# Editing a nanobody against a nucleic acid-binding protein

Target, a nucleic acid-binding protein: MSDLKVVSNAGPLISLSSINQLNLLKLLFGTVFIPQAVYREVVILGDNRPGQTEVLKADWIRQLNVGSTAMSRLMLDKLDEGESESIVLASDLNADYIILDEKLARRKAKRIGLSVVGTLGIFLMAKKADHIQDVASLLADLEKTPFRMDNRIRLKILEKAGE

Starting nanobody, numbered sequentially like the target: QVQLQESGGGLVQAGGSLRLSCAASGRIDDINDMGWYRQAPGKERELVATIRSDGFTEYADSVRGRFTIARDNAKNTVYLQMNSLNPEDTAVYYCNADEFDLDRYLYVDYWGQGTQVTVSS

Folding the sequences together gives this model.
Amino acid sequence: MSDLKVVSNAGPLISLSSINQLNLLKLLFGTVFIPQAVYREVVILGDNRPGQTEVLKADWIRQLNVGSTAMSRLMLDKLDEGESESIVLASDLNADYIILDEKLARRKAKRIGLSVVGTLGIFLMAKKADHIQDVASLLADLEKTPFRMDNRIRLKILEKAGE
Amino acid sequence: QVQLQESGGGLVQAGGSLRLSCAASGRIDDINDMGWYRQAPGKERELVATIRSDGFTEYADSVRGRFTIARDNAKNTVYLQMNSLNPEDTAVYYCNADEFDLDRYLYVDYWGQGTQVTVSS
Repeated sequence: MSDLKVVSNAGPLISLSSINQLNLLKLLFGTVFIPQAVYREVVILGDNRPGQTEVLKADWIRQLNVGSTAMSRLMLDKLDEGESESIVLASDLNADYIILDEKLARRKAKRIGLSVVGTLGIFLMAKKADHIQDVASLLADLEKTPFRMDNRIRLKILEKAGE
Repeated sequence: QVQLQESGGGLVQAGGSLRLSCAASGRIDDINDMGWYRQAPGKERELVATIRSDGFTEYADSVRGRFTIARDNAKNTVYLQMNSLNPEDTAVYYCNADEFDLDRYLYVDYWGQGTQVTVSS
């Protein structure tokens, strides 16, 4: 395998763009795939919010359409459209990772066998791969955004990062 | 890696009570949330109650006021006290633990095998 197959939901793209770290996804994964609903949310309907410009300019983020409408409806139970399409796309691609931060979406993705990484996991991967030096700084930046983080998880991430 | 063992299910008459227990073992240091879900025949698994390691609880609307979740961090055990049971509570109840696996950088769920609760009218 020369490249990983990674699908992302809108939330992680927005969060990473808010702290000027969207490029970490390119450094870690090369190419990232998103479904139409995520592109629409972040770029088309972005309204100058974080992620709009960054995703539009990222030629390494590729949009793919999801197939079955019936399968999408089964996944949409209590999930938004972007989450449902991301899970279906990741399943169709046999993705190595799906990037999700929302608890219900994460649980549904895991139930069908997908490997789920979140924004905080991206920081640990990037530190391990020497793309960043200071996870604590990124967590501090993330706390200034609407991203919510449990204090106990923050402390465990810093301990794992050796900080 | 994490094993969840449920107990306490059974048959009970409407209006009765049951107490479910779920003990976690294995690599338990990174468990953040524990809780209970249930699945009635022909229905999707639904949340019943969760409790975080800091004690914050959430309940489904259908069980608020009747069910109480509690956690004994020393025993890594979560309990669900179910009072005023009715036939609509009949389901398989699953214990769940949620963790962020720091070695794999992944969110991981663990599930018990389920315990049957049957409420007769």

The structures and binding effects described here, however plausible, were computed rather than measured.

## CDR2 and the hydrophobic side of CDR3

The first variant put glutamate in place of the nanobody's Arg52, in CDR2, and predicted affinity rose. Arginine had only grazed the target's Asp150. Glutamate formed salt bridges with the target's Lys103 and Arg148, which probably outweighed the repulsion from Asp150. This variant became the template, the design on which further edits were made.

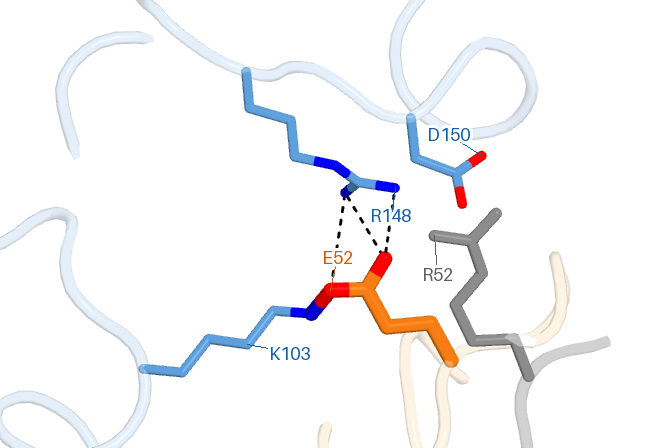
Glutamate (orange, new) in place of Arg52 (gray, old), with the target's Lys103, Arg148 and Asp150 in blue. These views use one predicted model apiece and draw its polar contacts as dashes; the text goes by what most predictions agree on, which may be fewer bonds.

With arginine in place of Asn96 and tyrosine in place of Leu106, both in CDR3, computed binding went down sharply. Asn96 had lain near the target's Arg107, and Leu106 against its Tyr97 and Ser115. The variant could not be placed reliably, so charge repulsion at 96 and crowding at 106 remained conjectures.

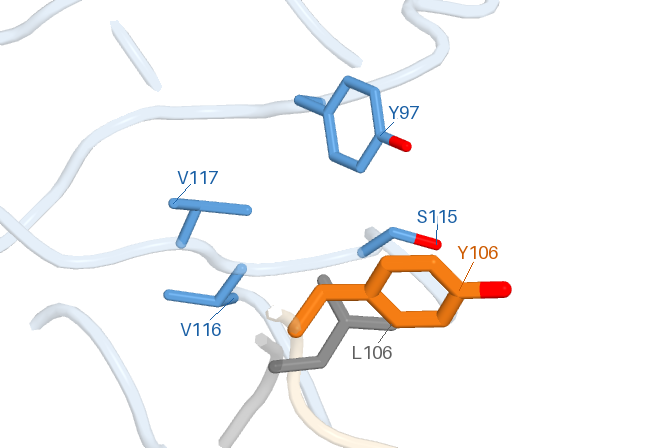
Tyrosine in place of Leu106, with the target's Tyr97, Ser115, Val116 and Val117.

Phenylalanine in place of Leu102 left predicted affinity about level. The ring kept leucine's contacts with the target's Lys156 and Lys160 and added Ile157, but the nanobody's Phe100 lost touch with Leu120 and Ile157. Gain and loss may have cancelled, and the template kept leucine.

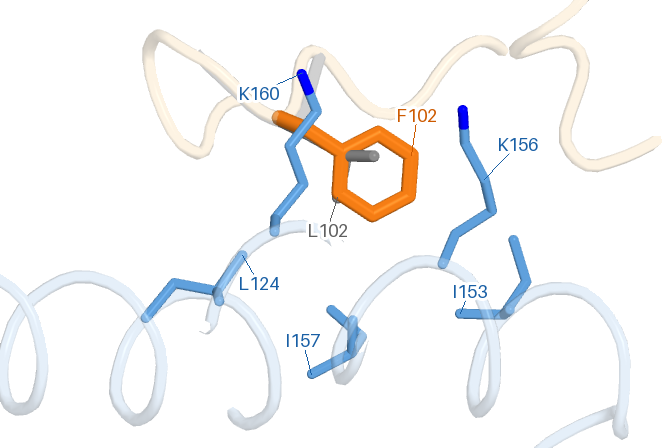
Phenylalanine in place of Leu102, with the target's Lys156, Ile157, Lys160 and neighbors.

A variant with tyrosine in place of Ser53 and tryptophan in place of Asp54 outperformed the template in silico by a wide margin. Serine had hardly reached the target's Arg152, whereas tyrosine rested against it, as aromatic rings often do with arginine. Tryptophan made only light contact and gave up a salt bridge to the target's Arg148, but removed a negative charge near Asp150. Either edit could have driven the gain, and both were carried forward.

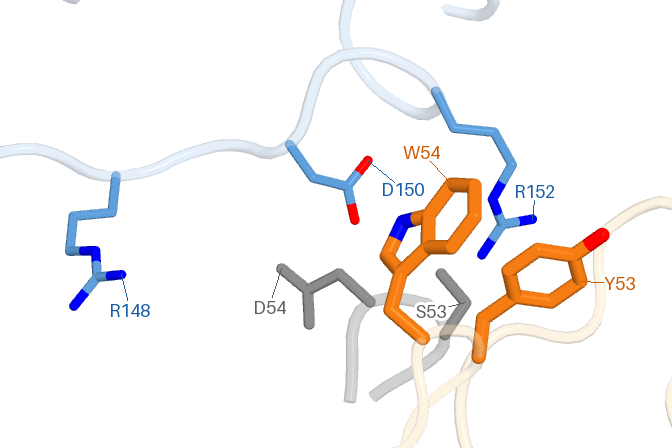
Tyrosine in place of Ser53 and tryptophan in place of Asp54, with the target's Arg148, Asp150 and Arg152.

## CDR1 and the length of CDR3

Threonine in place of Asp30, in CDR1, was computed to be favorable and joined the template. Aspartate had formed a salt bridge with the target's Lys156; threonine nestled against Lys156 and Ile153. The nanobody's Asp29 took over the bridge, and its Asp98 gained one to Arg106. The edit thus seemed to add nonpolar contact without sacrificing charge pairing.

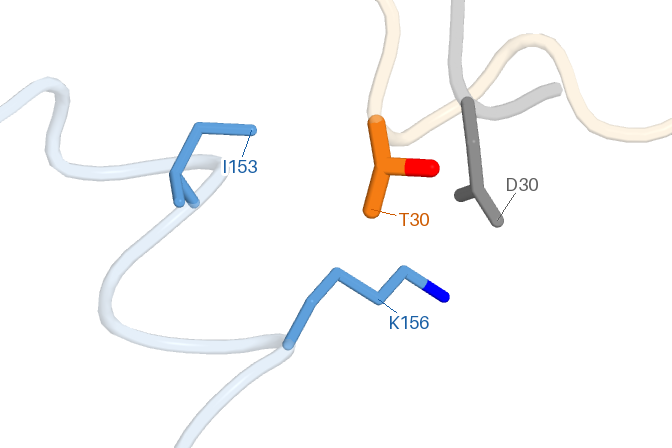
Threonine in place of Asp30, with the target's Ile153 and Lys156.

Valine in place of Thr30, histidine in place of Tyr105 and glutamate in place of Val108 together proved far inferior by the score. Valine and histidine kept their predecessors' partners, and glutamate even gained a salt bridge to the target's Lys110. However, the nanobody's Asp29 lost its hold on Arg152 and Lys156. Histidine may also have been too polar for the target's Leu124 and Met125, though no edit could be singled out.

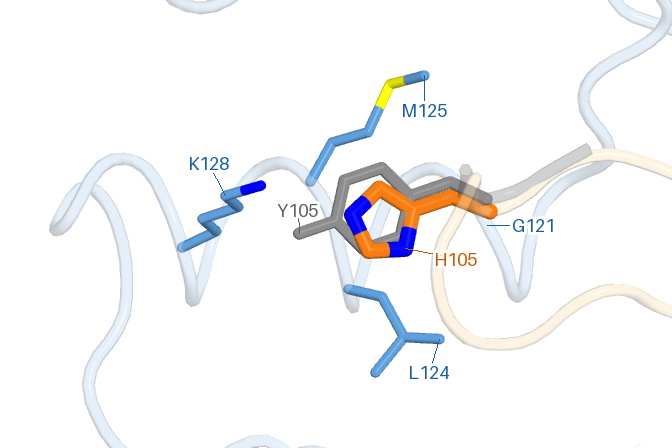
Histidine in place of Tyr105, with the target's Gly121, Leu124, Met125 and Lys128.

Predicted affinity fell steeply with methionine in place of Leu106 and glutamine in place of Asp109. Methionine covered the same target strands as leucine and added Val116. Glutamine hydrogen-bonded to the target's Arg107 but could not keep aspartate's salt bridge to Lys110, and the nanobody's Asp98 lost its bridge to that lysine too. Leaving Lys110 without these partners was a plausible cause, although methionine may have contributed.

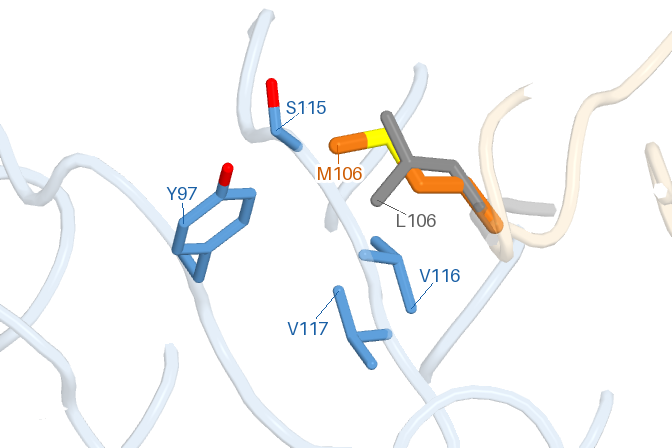
Methionine in place of Leu106, with the target's Tyr97, Ser115, Val116 and Val117.

The variant with leucine in place of Ile31, glycine in place of Asp33 and valine in place of Tyr107 underperformed heavily in silico. In the template, Ile31 had made a backbone hydrogen bond to the target's Arg152, Asp33 had paired with Lys103 and Arg107, and Tyr107 had leaned on Arg106. No dependable binding mode emerged, but the missing charge and ring were reasonable suspects.

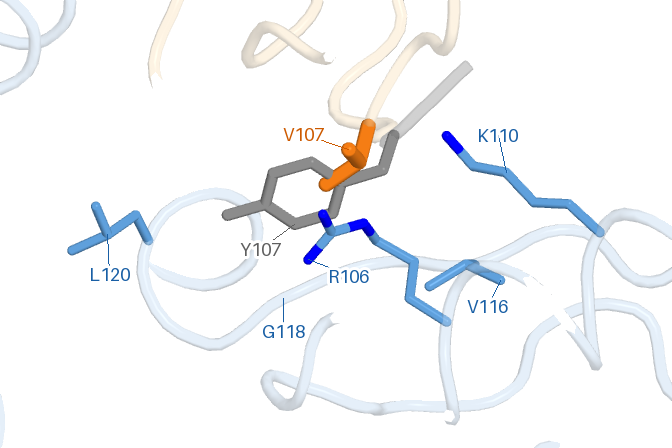
Valine in place of Tyr107, with the target's Arg106, Lys110, Val116 and nearby residues.

Leucine in place of Asn32 made no real difference to computed binding. It settled against the target's Ile153, which asparagine had only brushed, while the nanobody's Asp33 lost its salt bridge to Arg107. The two effects perhaps balanced, and the template stayed unchanged.

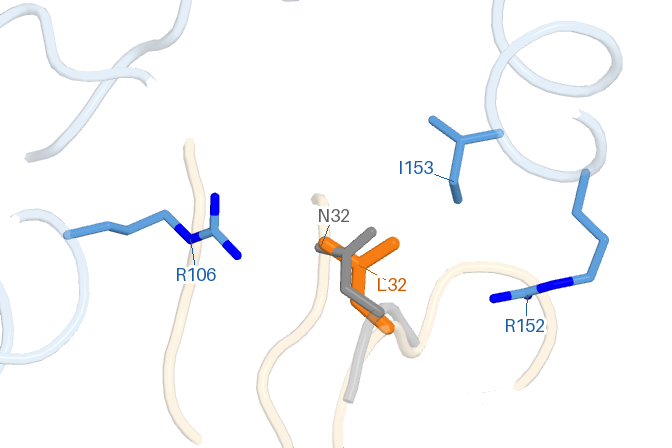
Leucine in place of Asn32, with the target's Arg106, Arg152 and Ile153.

## Aromatic positions and their surroundings

Aspartate in place of Tyr105, combined with asparagine in place of Tyr107, was computed to be strongly unfavorable. Tyr105 had covered the target's Gly121, Leu124 and Met125, while Tyr107 had lain along Arg106 and bonded backbone to backbone with Val116. The modelled complex was too uncertain to interpret, but small polar side chains would be expected to cover these surfaces poorly.

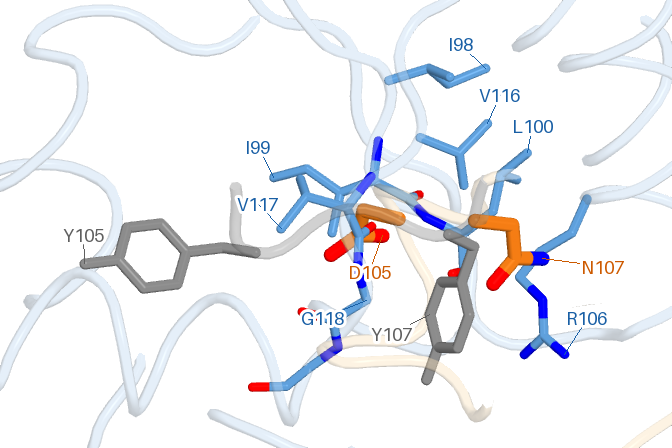
Aspartate in place of Tyr105 and asparagine in place of Tyr107, overlaid on the template's pose near the target's Arg106, Val116 and Val117.

With tyrosine in place of Glu52, asparagine in place of Tyr53 and serine in place of Tyr107, predicted affinity fell. Tyr52 touched the target's Lys103 without a salt bridge, and Asn53 met Asp150 instead of Arg152. Ser107 traded Arg106 for Lys110 yet kept the backbone bond to Val116, so that bond did not require a ring. CDR1 also lost its backbone bonds to Arg152, leaving several possible causes.

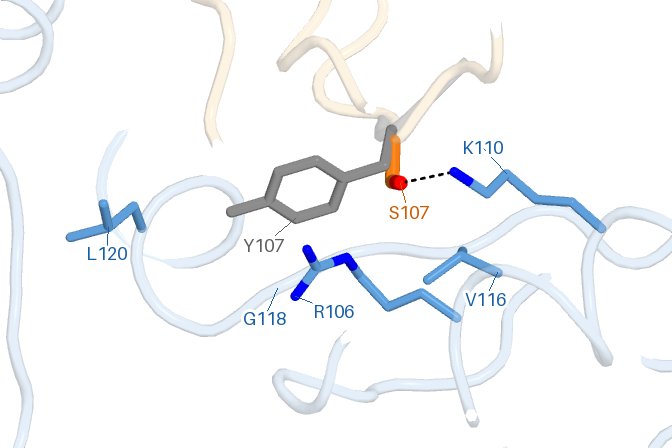
Serine in place of Tyr107, with the target's Arg106, Lys110, Val116 and nearby residues.

Computed binding went far down for glutamate in place of Asp29, aspartate in place of Phe100 and tryptophan in place of Val108. Asp29 had engaged the target's Arg152 and Lys156, and Val108 had scarcely met Lys110. Phe100 had sat among the target's Leu120, Gly121, Ile153 and Ile157, where burying a charge should be costly. That was only an inference, since the variant's placement was unreliable.

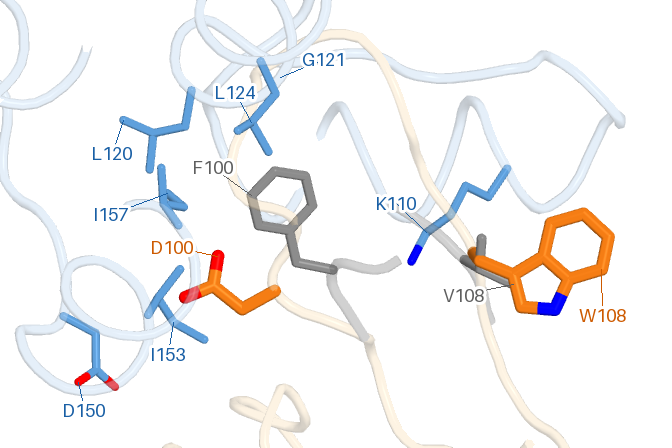
Aspartate in place of Phe100 and tryptophan in place of Val108, overlaid on the template's pose with the target's Lys110, Leu120, Ile153 and Ile157.

Phenylalanine in place of Thr30, asparagine in place of Leu102 and valine in place of Leu106 gave a variant that was much inferior by the score. It had no trustworthy pose. The ring may have crowded the target's Ile153 and Lys156, while the other edits may have reduced nonpolar contact with Lys156 and Lys160 and with Tyr97 and Val117.

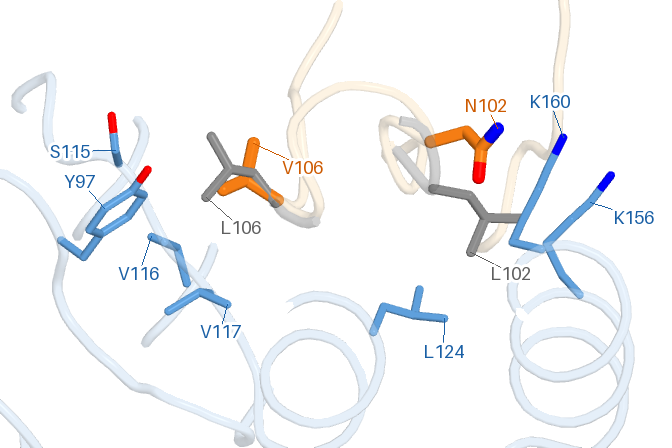
Asparagine in place of Leu102 and valine in place of Leu106, with the target's Tyr97, Val117, Lys156, Lys160 and neighbors.

## CDR3 and the helices it faces

Leucine in place of Asn32, glutamate in place of Asp98 and phenylalanine in place of Tyr105 together outperformed the template in silico, and all were kept. Leu32 again met the target's Ile153, and Glu98 preserved the salt bridges to Arg106 and Lys110. Phe105 retained tyrosine's contacts and added the target's Lys128, while the nanobody's Phe100 picked up Leu124. Since Leu32 alone had been neutral, the gain probably involved the CDR3 edits, whose shares could not be separated.

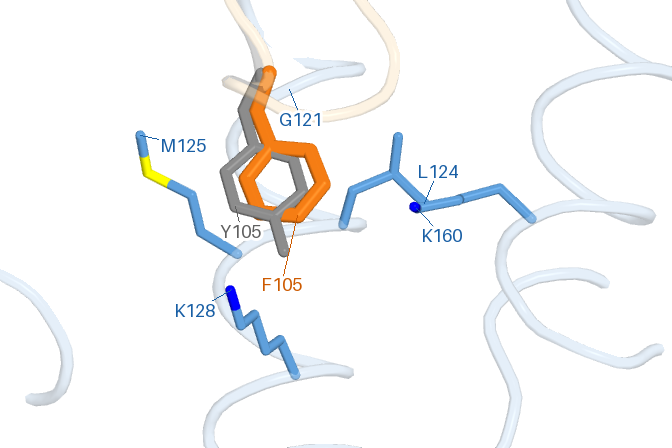
Phenylalanine in place of Tyr105, with the target's Gly121, Leu124, Met125 and Lys128.

Tyrosine in place of Glu98 was computed to be highly unfavorable. The ring lay against the target's Lys103 and Arg107, but the salt bridges to Arg106 and Lys110 vanished, and the nanobody's Asp109 shifted from Lys110 to Arg107. This single edit suggested that position 98 needed a negative charge, which either aspartate or glutamate could supply.

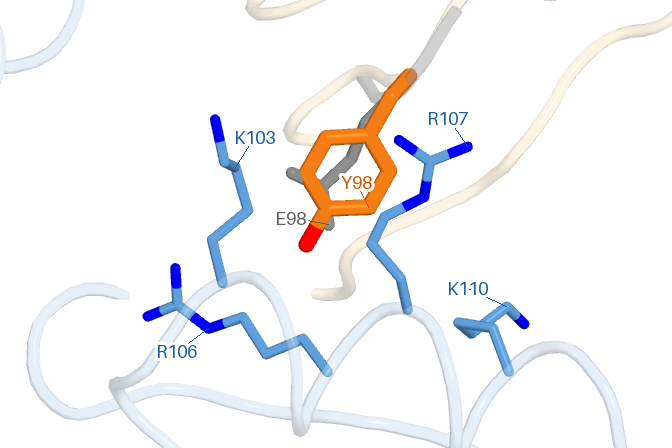
Tyrosine in place of Glu98, with the target's Lys103, Arg106, Arg107 and Lys110.

## The whole interface

The best design carried Thr30, Leu32, Glu52, Tyr53, Trp54, Glu98 and Phe105. It had a confidently modelled interface and far higher predicted affinity than the starting nanobody.

Its sequence: QVQLQESGGGLVQAGGSLRLSCAASGRIDTILDMGWYRQAPGKERELVATIEYWGFTEYADSVRGRFTIARDNAKNTVYLQMNSLNPEDTAVYYCNAEEFDLDRFLYVDYWGQGTQVTVSS

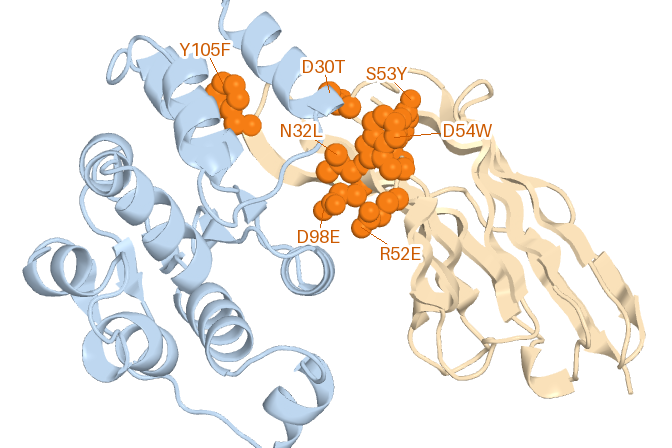
The final complex, with the target pale blue, the nanobody pale orange and the side chains that differ from the start as orange spheres.

The predictions favored acidic side chains facing the target's basic helix: nanobody positions 33 and 52 for Lys103, 98 for Arg106 and Lys110, and 109 for Lys110. Single edits supported this at 52 and 98. On another helix, the target's Lys156 and Lys160 paired with the nanobody's Asp29 and Asp103.

Nonpolar surfaces called for nonpolar partners. The favored design set Phe100 and Phe105 against the target's patch around Gly121 and Leu124, Leu102 against Ile157, and Leu106 against Tyr97 and Val117. It used threonine at 30 beside the target's Ile153, aromatic rings at 53 and 54 beside Arg152, and tyrosine at 107 along Arg106, with a backbone bond to Val116.

The computed results argued against leaving the target's Lys110 unpaired and, less directly because the edits came in groups, against polar residues at nanobody positions 100, 102 and 105 or small ones at 107. Extra hydrophobic contact at 32 or 102 brought no predicted gain by itself, apparently because a neighboring residue lost contact in exchange.